Client: The site on this PadR family transcriptional regulator, from Methylobacteriaceae, mixes greasy helical surface with charged side chains and the end of the chain. How does a nanobody cover the nonpolar parts while satisfying the polar groups around them?

The target sequence: MADGLFRFIYAPSMGKLKPVYLYRLRLLYAAPRYYAPQSINHYLEKRGLIRRTGRALPARRHEEYEITEAGRSAFDAALAAPD

The starting nanobody: EVQLQASGGGFVQPGGSLRLSCAASGADFDYYTAGWFRQAPGKEREFVSAIVGYRSGRHYYADSVKGRFTISRDNSKNTVYLQMNSLRAEDTATYYCAWRDIRRPSNGYTYWGQGTQVTVSS

Folding the sequences together gives this model.
């Protein structure tokens, strides 16, 4: 029998974050960063875990992203969960 | 190399309290989640509580211990605590602390201390 709250947070039906997304959240947890268009950021942005700050590099192909409070919460929950 | 030492277990009557400690060496708290787990004889190890580093400070508890157990940390002593109040017979178990490197999120809890026995009995 699984723990109630923790199972809810980490239940498979909630879309457990794959490592590639956790590593990206870790980087953005530390500081905002510039990225060219890429699917990792699109995935996280669509789910509200990161957002664009509105700043861009002169080439306009890179945009600055930052982690949201929802992103910090999702990262922390993933790192608290048992294996 | 991270090394963990759990202590503070003992015998206590139902309704009593104990405070477990988990001292760590070789690690910076900001880069780890610290967790408490427990295992009674013949049962699977179960999650009890966790506190996330990385300036978050978020706490997590198993439903069975919410309201009775409090996890905390003292960064100056590199130590995590589990305050256990209103103890019940079903809390009897060996308690283990474990640390998880948040910089390697796919690795899970990889550093484990030796257990400390908690026995709740009349």
């Amino acid at each position: 029998m699984a723990d109630g709250l923790f199972r809810f947070i980490y239940a498979p039906s909630m879309g457990k974050l794959k490592p590639v997304y956790l590593y990206r959240l870790r980087l953005l947890y530390a500081a905002p960063r510039y990225y060219a268009p890429q699917s990792i950021n699109h995935y996280l942005e669509k789910r509200g875990l990161i957002r664009r700050t509105g700043r861009a590099l002169p080439a306009r192909r890179h945009e600055e992203y930052e982690i949201t409070e929802a992103g910090r919460s999702a990262f922390d929950a993933a790192l608290a969960a048992p294996d | 190399e991270v090394q963990l030492q759990a202590s503070g277990g003992g015998f206590v009557q139902p309704g009593g309290s104990l405070r477990l400690s988990c001292a760590a060496s070789g690690a910076d708290f900001d880069y780890y989640t610290a967790g408490w787990f427990r295992q009674a004889p013949g049962k699977e190890r179960e999650f009890v509580s966790a506190i996330v580093g990385y300036r978050s400070g978020r706490h997590y508890y198993a439903d069975s211990v919410k309201g009775r157990f409090t996890i905390s940390r003292d960064n100056s002593k590199n130590t995590v605590y589990l305050q256990m109040n209103s103890l019940r017979a079903e809390d009897t178990a060996t308690y283990y602390c474990a640390w998880r490197d948040i910089r390697r999120p796919s690795n899970g809890y990889t550093y484990w201390g030796q257990g400390t026995q908690v026995t709740v009995s009349s």

Consultant: It has to replace the hydrogen bonds to water that it takes away. All structures and binding effects here, however plausible, are computed rather than measured. Numbering is sequential along each chain, with no antibody scheme. At the start, the binder's CDR2 loop faces the target's Tyr29, Glu69 and Asp76, while CDR3 lies against the target's Leu22, Tyr23 and last few residues.

Client: Predict what threonine 33 to valine, with serine 106 to glycine, does to target engagement.

Consultant: Probably much stronger engagement, and this variant becomes the working design. In CDR1, Thr33 only grazes the target's Leu79 and Ala80, whereas Val33 packs against both, plausibly because a methyl suits that nonpolar patch better than a hydroxyl. In CDR3, Gly106 gives up serine's hydrogen bond to the target's Tyr23 and most of its contact with Pro19. The whole pose also shifts, so neither mutation can take the credit alone.

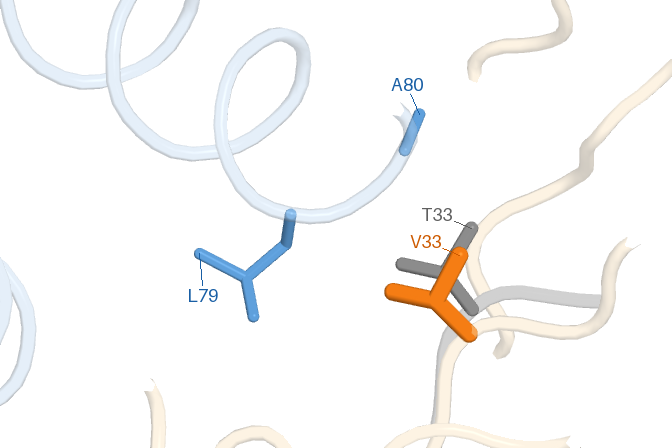
Threonine 33 to valine beside the target's Leu79 and Ala80, with the old side chain gray, the new one orange and target residues blue. Only one of the repeated predictions is pictured each time, with dashes for its possible hydrogen bonds; only those that persist from model to model count as bonds in the text.

Client: Any binding benefit from isoleucine 102 to glutamine plus glycine 108 to histidine?

Consultant: None; the pair is a large predicted liability. In CDR3, Ile102 rests on the target's Phe75, and Gly108 brushes its Asp83. The variant has no reliable pose. Glutamine may fit poorly or histidine may crowd the loop, but the two cannot be separated.

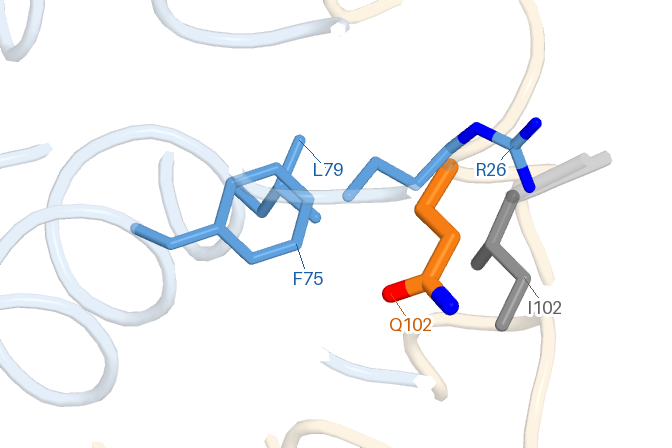
Isoleucine 102 to glutamine near the target's Arg26, Phe75 and Leu79.

Client: Do valine 33 to threonine and arginine 100 to lysine tend to improve or spoil binding?

Consultant: They tend to spoil it badly in the prediction, leaving no dependable pose. Threonine returns a hydroxyl to the target's Leu79 and Ala80 patch. Arg100, in CDR3, hydrogen-bonds to the target backbone at Ala78, Leu79 and Ala81, and lysine may not span those sites. Either change could contribute.

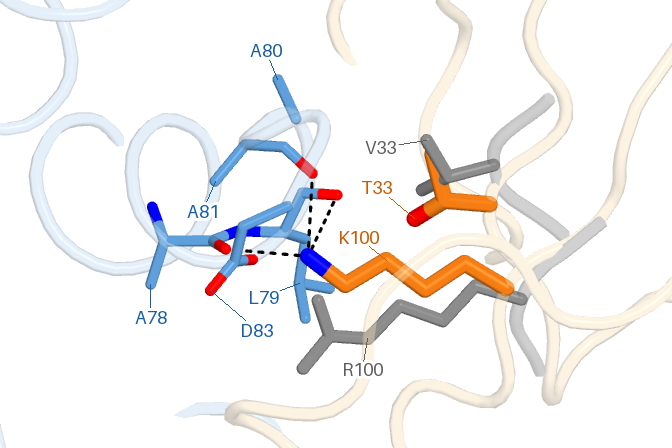
Arginine 100 to lysine and valine 33 to threonine, with the target's Ala78 to Ala81 and Asp83.

Client: Does tyrosine 54 to phenylalanine, with isoleucine 102 to threonine, sacrifice binding strength?

Consultant: No, predicted strength improves, and both mutations enter the working design. In CDR2, Phe54 loses tyrosine's hydrogen bond to the target's Asp76 and settles against its Arg26, Tyr29 and Ala30. The binder's Ser56 bonds to Asp76 instead. Thr102 keeps the contact with the target's Phe75, adds Leu79 and hydrogen-bonds to Arg26. Threonine's methyl and hydroxyl seem suited to this mixed surface, though the gain belongs to the pair.

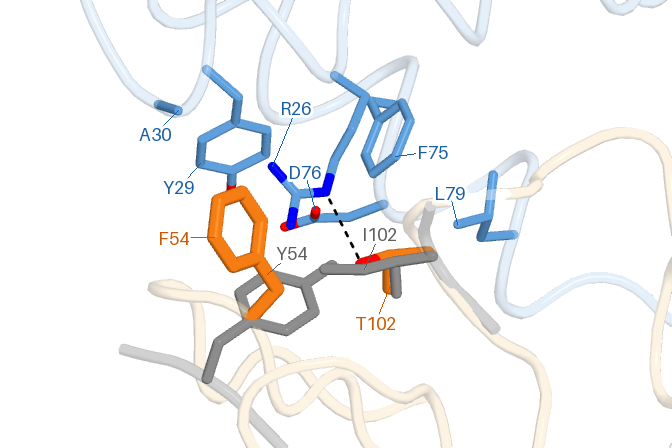
Tyrosine 54 to phenylalanine and isoleucine 102 to threonine among the target's Arg26, Tyr29, Ala30, Phe75, Asp76 and Leu79.

Client: What is the consequence of arginine 58 to serine for engagement?

Consultant: Probably much weaker engagement. Arg58, in CDR2, forms salt bridges with the target's Glu69 and Asp76 and lies against its Ser73. Serine keeps only a hydrogen bond to Asp76, presumably lacking the reach and charge to serve both acids. The binder's Arg55 also ends up near the target's like-charged Arg72.

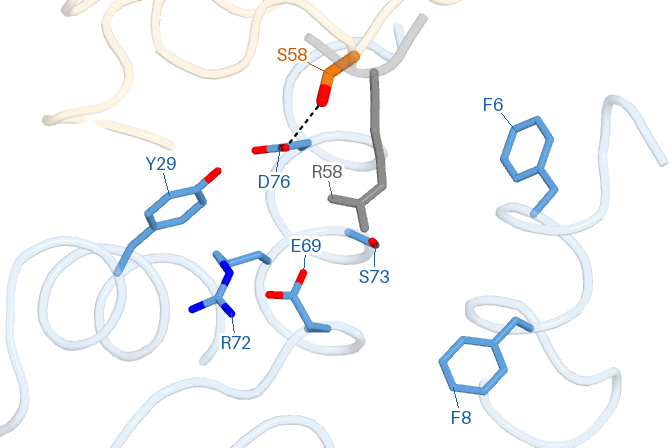
Arginine 58 to serine, with the target's Glu69, Arg72, Ser73 and Asp76.

Client: Is there a binding benefit from valine 33 to leucine?

Consultant: No, it is a large predicted liability. Val33 sits against the target's Leu79, and with leucine no convincing pose emerges. Both are nonpolar, so the likely trouble is that leucine is longer and branches farther out than this space allows.

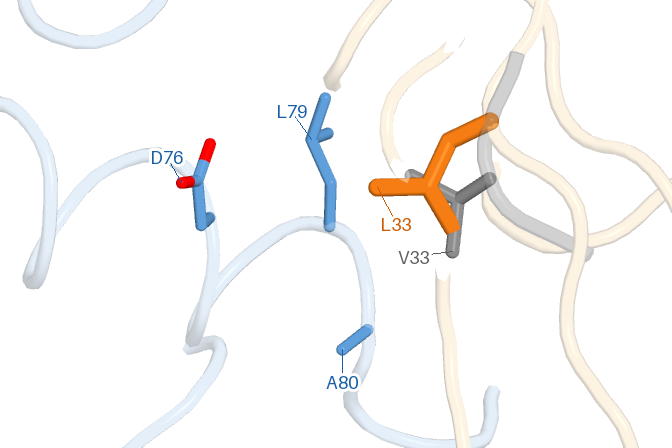
Valine 33 to leucine near the target's Asp76, Leu79 and Ala80.

Client: Tell me whether arginine 55 to glycine improves or spoils binding.

Consultant: It seems to do neither in the prediction, so the working design keeps arginine. Arg55, in CDR2, leans on the target's Tyr29 and Ala30 and hydrogen-bonds to the Ala30 backbone. Glycine only skims Tyr29. Those contacts apparently add little overall.

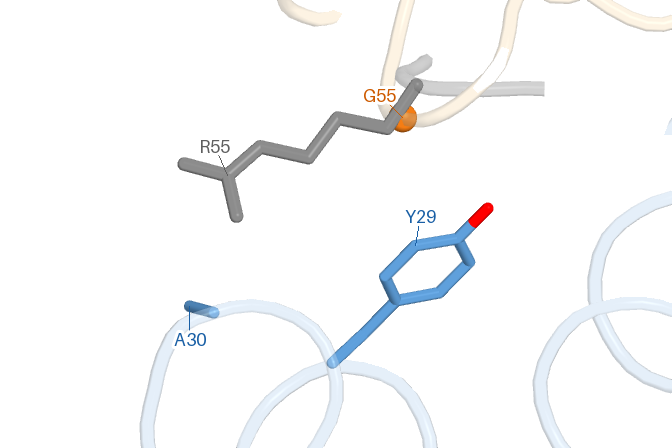
Arginine 55 to glycine beside the target's Tyr29 and Ala30.

Client: Does arginine 100 to leucine cost binding strength?

Consultant: Yes, a great deal of predicted strength, and the pose becomes uncertain. Leucine might still touch the target's Leu79, but its side chain cannot donate hydrogen bonds. Arginine probably caps the backbone carbonyls exposed where the target's helix ends.

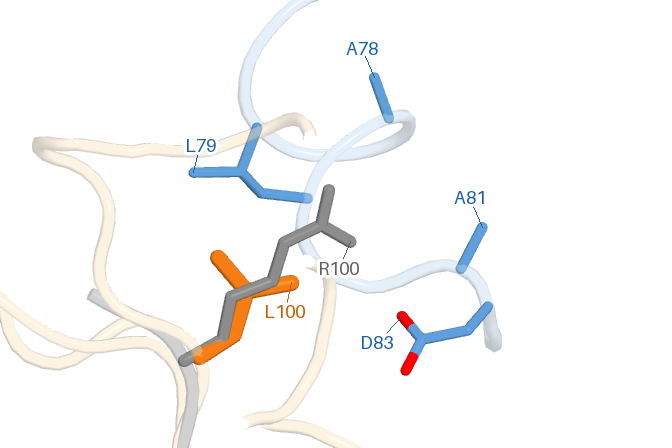
Arginine 100 to leucine, laid onto the earlier design's pose, with the target's Ala78, Leu79, Ala81 and Asp83.

Client: Predict engagement after proline 105 to aspartate.

Consultant: Probably far weaker, with no trustworthy pose. Pro105, in CDR3, nestles among the target's Leu22, Tyr23 and Leu79. Aspartate would push a charge into that hydrophobic patch and remove a ring that may steady the loop.

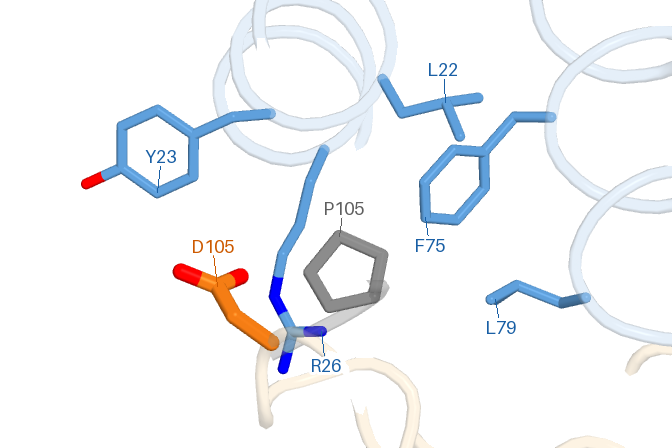
Proline 105 to aspartate among the target's Leu22, Tyr23, Arg26, Phe75 and Leu79.

Client: Any benefit from phenylalanine 54 to alanine together with tyrosine 109 to histidine?

Consultant: None; predicted binding is far worse, and the complex has no settled arrangement. Alanine removes the ring lying on the target's Arg26, Tyr29 and Ala30. Tyr109, in CDR3, packs against the target's Ala80 and Asp83 and hydrogen-bonds to the Ala80 backbone, which the shorter histidine may not reach. Either loss could be responsible.

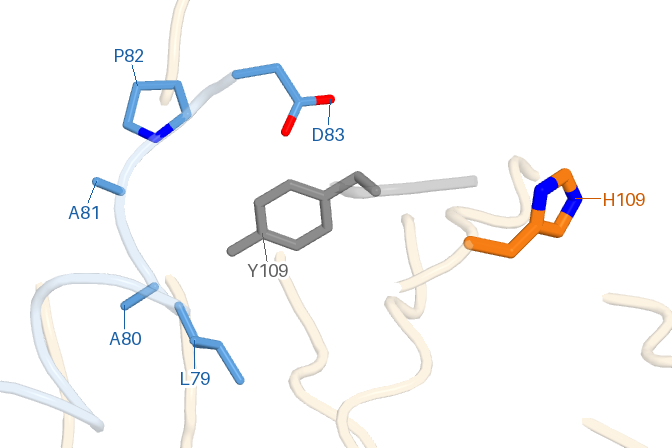
Tyrosine 109 to histidine, laid onto the earlier design's pose, with the target's Leu79 to Asp83.

Client: Would tyrosine 31 to asparagine with serine 56 to leucine tend to help or hurt binding?

Consultant: They tend to hurt predicted binding, though less severely. In CDR1, Asn31 gains a hydrogen bond to the target's Arg26, which tyrosine hardly reaches. Leu56, however, loses serine's bond to the target's Asp76 and finds no lasting contact. The binder's Phe54 and Arg55 also let go of the target's Ala30. The CDR2 losses may outweigh the new bond.

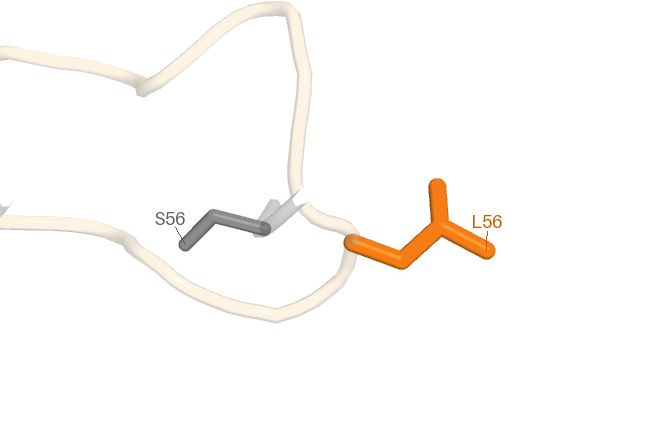
Serine 56 to leucine, with the old binder laid onto the new pose and no target residue close enough to be drawn.

Client: Is strength sacrificed by valine 52 to glycine plus arginine 58 to tyrosine?

Consultant: Yes, predicted strength falls sharply, and no clear pose remains. Glycine removes the CDR2 side chain that rests on the target's Asp76, and tyrosine cannot form salt bridges with that acid or Glu69. This fits the serine result at position 58, though glycine may add its own damage.

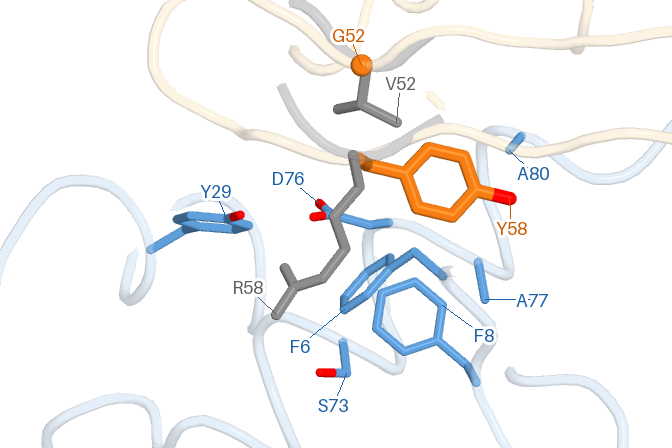
Arginine 58 to tyrosine and valine 52 to glycine, laid onto the earlier design's pose, near the target's Tyr29, Ser73, Asp76, Ala77 and Ala80.

Client: What does arginine 100 to lysine, by itself, do to engagement?

Consultant: It probably weakens engagement greatly. Lysine still packs against the target's Leu79 and bonds to its backbone, but the bonds to Ala78 and Ala81 vanish. The binder's Thr102 also leaves the target's Phe75, although Val33 picks up Ala80. Positive charge is retained, so arginine's broad fan of hydrogen-bond donors seems to be what matters.

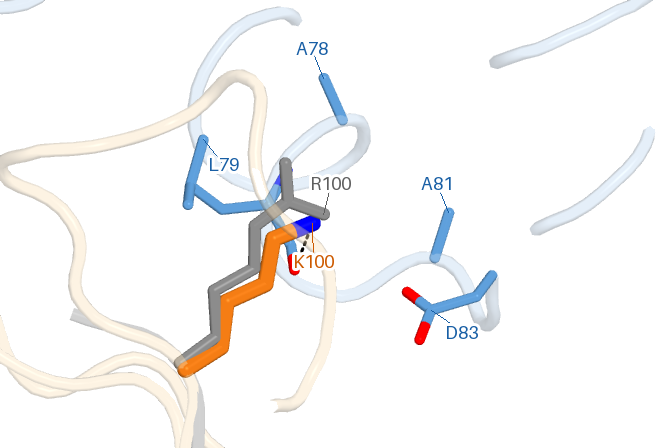
Arginine 100 to lysine with the target's Ala78, Leu79, Ala81 and Asp83.

Client: Does binding benefit from serine 56 to methionine and proline 105 to tryptophan?

Consultant: No, they are a heavy predicted liability, with no credible pose. Methionine's side chain cannot replace serine's hydrogen bond to the target's Asp76. Tryptophan is hydrophobic but may be too large for proline's place among the target's Leu22, Tyr23 and Leu79. The blame cannot be divided.

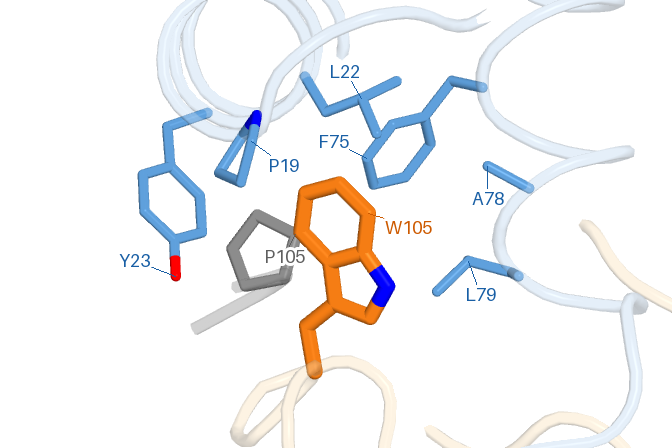
Proline 105 to tryptophan near the target's Pro19, Leu22, Tyr23, Phe75 and Leu79.

Client: Do valine 33 to proline and arginine 58 to proline improve or spoil binding?

Consultant: They spoil predicted binding severely, and the pose is unresolved. The pair replaces the valine against the target's Leu79 and removes the charge facing its Glu69 and Asp76. Proline also lacks a backbone NH, so either mutation could distort the nanobody itself.

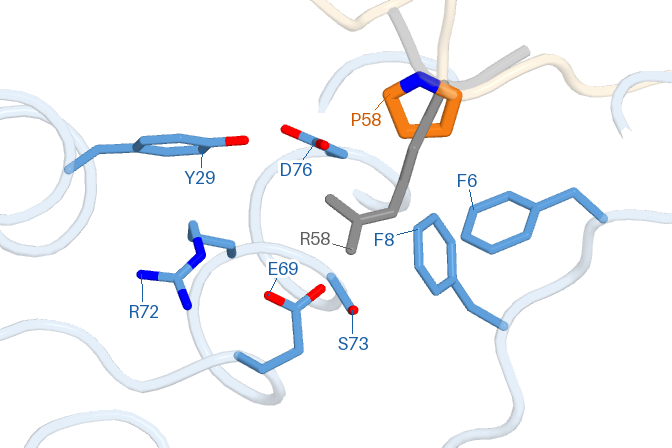
Arginine 58 to proline, laid onto the earlier design's pose, near the target's Glu69, Arg72, Ser73 and Asp76.

Client: Does tyrosine 109 to isoleucine give up strength?

Consultant: Yes, much of the predicted strength goes, along with any firm pose. Isoleucine has neither the flat ring that lies on the target's Ala80 nor a hydroxyl for its backbone, so nonpolar bulk appears insufficient.

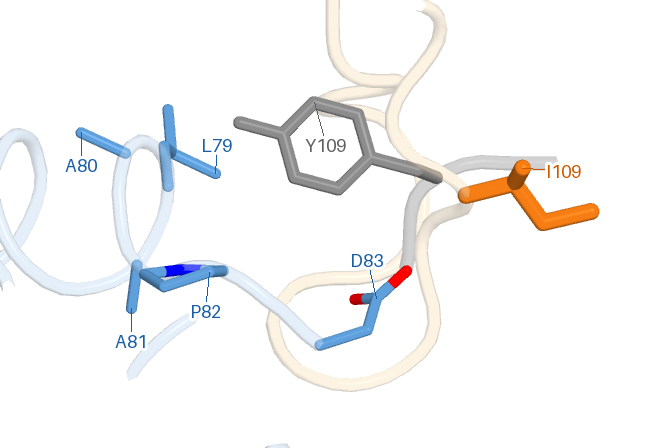
Tyrosine 109 to isoleucine beside the target's Leu79 to Asp83.

Client: Predict the effect of glycine 57 to aspartate on engagement.

Consultant: Probably stronger engagement, and this becomes the working design. Neither residue at this CDR2 position touches the target consistently, so contacts do not explain the gain. Aspartate might steady the loop between the binder's Ser56 and Arg58, but that is conjecture.

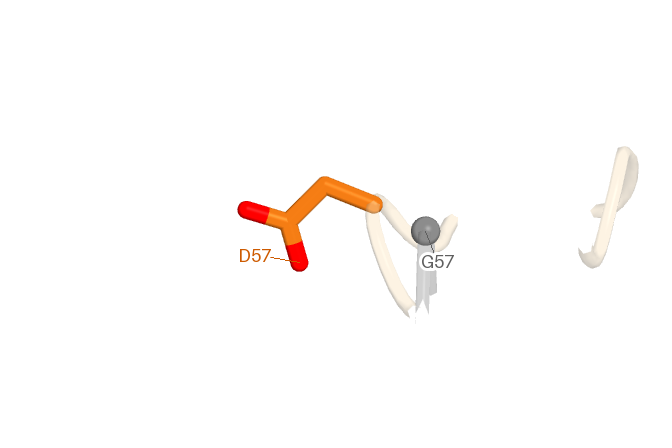
Glycine 57 to aspartate, with no target residue close enough to be drawn.

Client: Any binding benefit from tyrosine 109 to phenylalanine?

Consultant: None; it is a large predicted liability, without a reliable pose. Only the hydroxyl is removed, which suggests that the hydrogen bond to the target's Ala80 backbone matters beyond the ring's packing.

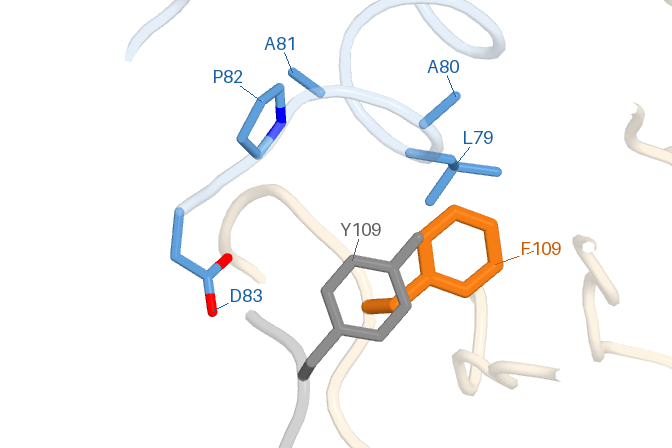
Tyrosine 109 to phenylalanine beside the target's Leu79 to Asp83.

Client: Which design is best overall?

Consultant: The one carrying Val33, Phe54, Asp57, Thr102 and Gly106. Its predicted binding is far better than the starting design's, and its modelled interface is confident.

Its sequence: EVQLQASGGGFVQPGGSLRLSCAASGADFDYYVAGWFRQAPGKEREFVSAIVGFRSDRHYYADSVKGRFTISRDNSKNTVYLQMNSLRAEDTATYYCAWRDTRRPGNGYTYWGQGTQVTVSS

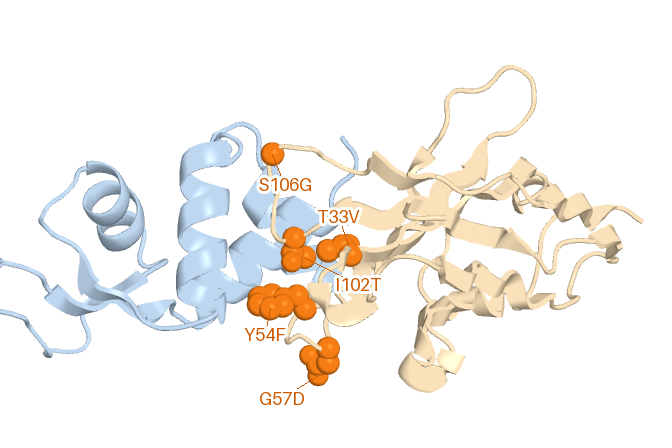
The whole final complex, with the target pale blue, the binder pale orange and the side chains that differ from the start as orange spheres.

Client: So what does this target want from a binder?

Consultant: The predictions favor precise polar partners around compact nonpolar packing. The binder's Arg100 and Tyr109 hydrogen-bond to the target backbone from Ala78 to Ala81, and in the best design Arg100 also pairs with the target's Asp83. The binder's Arg58 bridges the target's Glu69 and Asp76, while Val33 and Pro105 fit against the target's Leu79.

They also favor aspartate at binder position 57, for unclear reasons. With less certainty, because these positions change only in pairs, they favor phenylalanine at 54, serine at 56, threonine at 102 and glycine at 106. The arginine at 55 appears dispensable.

Avoid extra bulk at 33, a negative charge at 105 and loss of the positive charge at 58. Be wary even of conservative swaps at the backbone contacts: lysine at 100 and phenylalanine at 109 are both predicted to cost a great deal.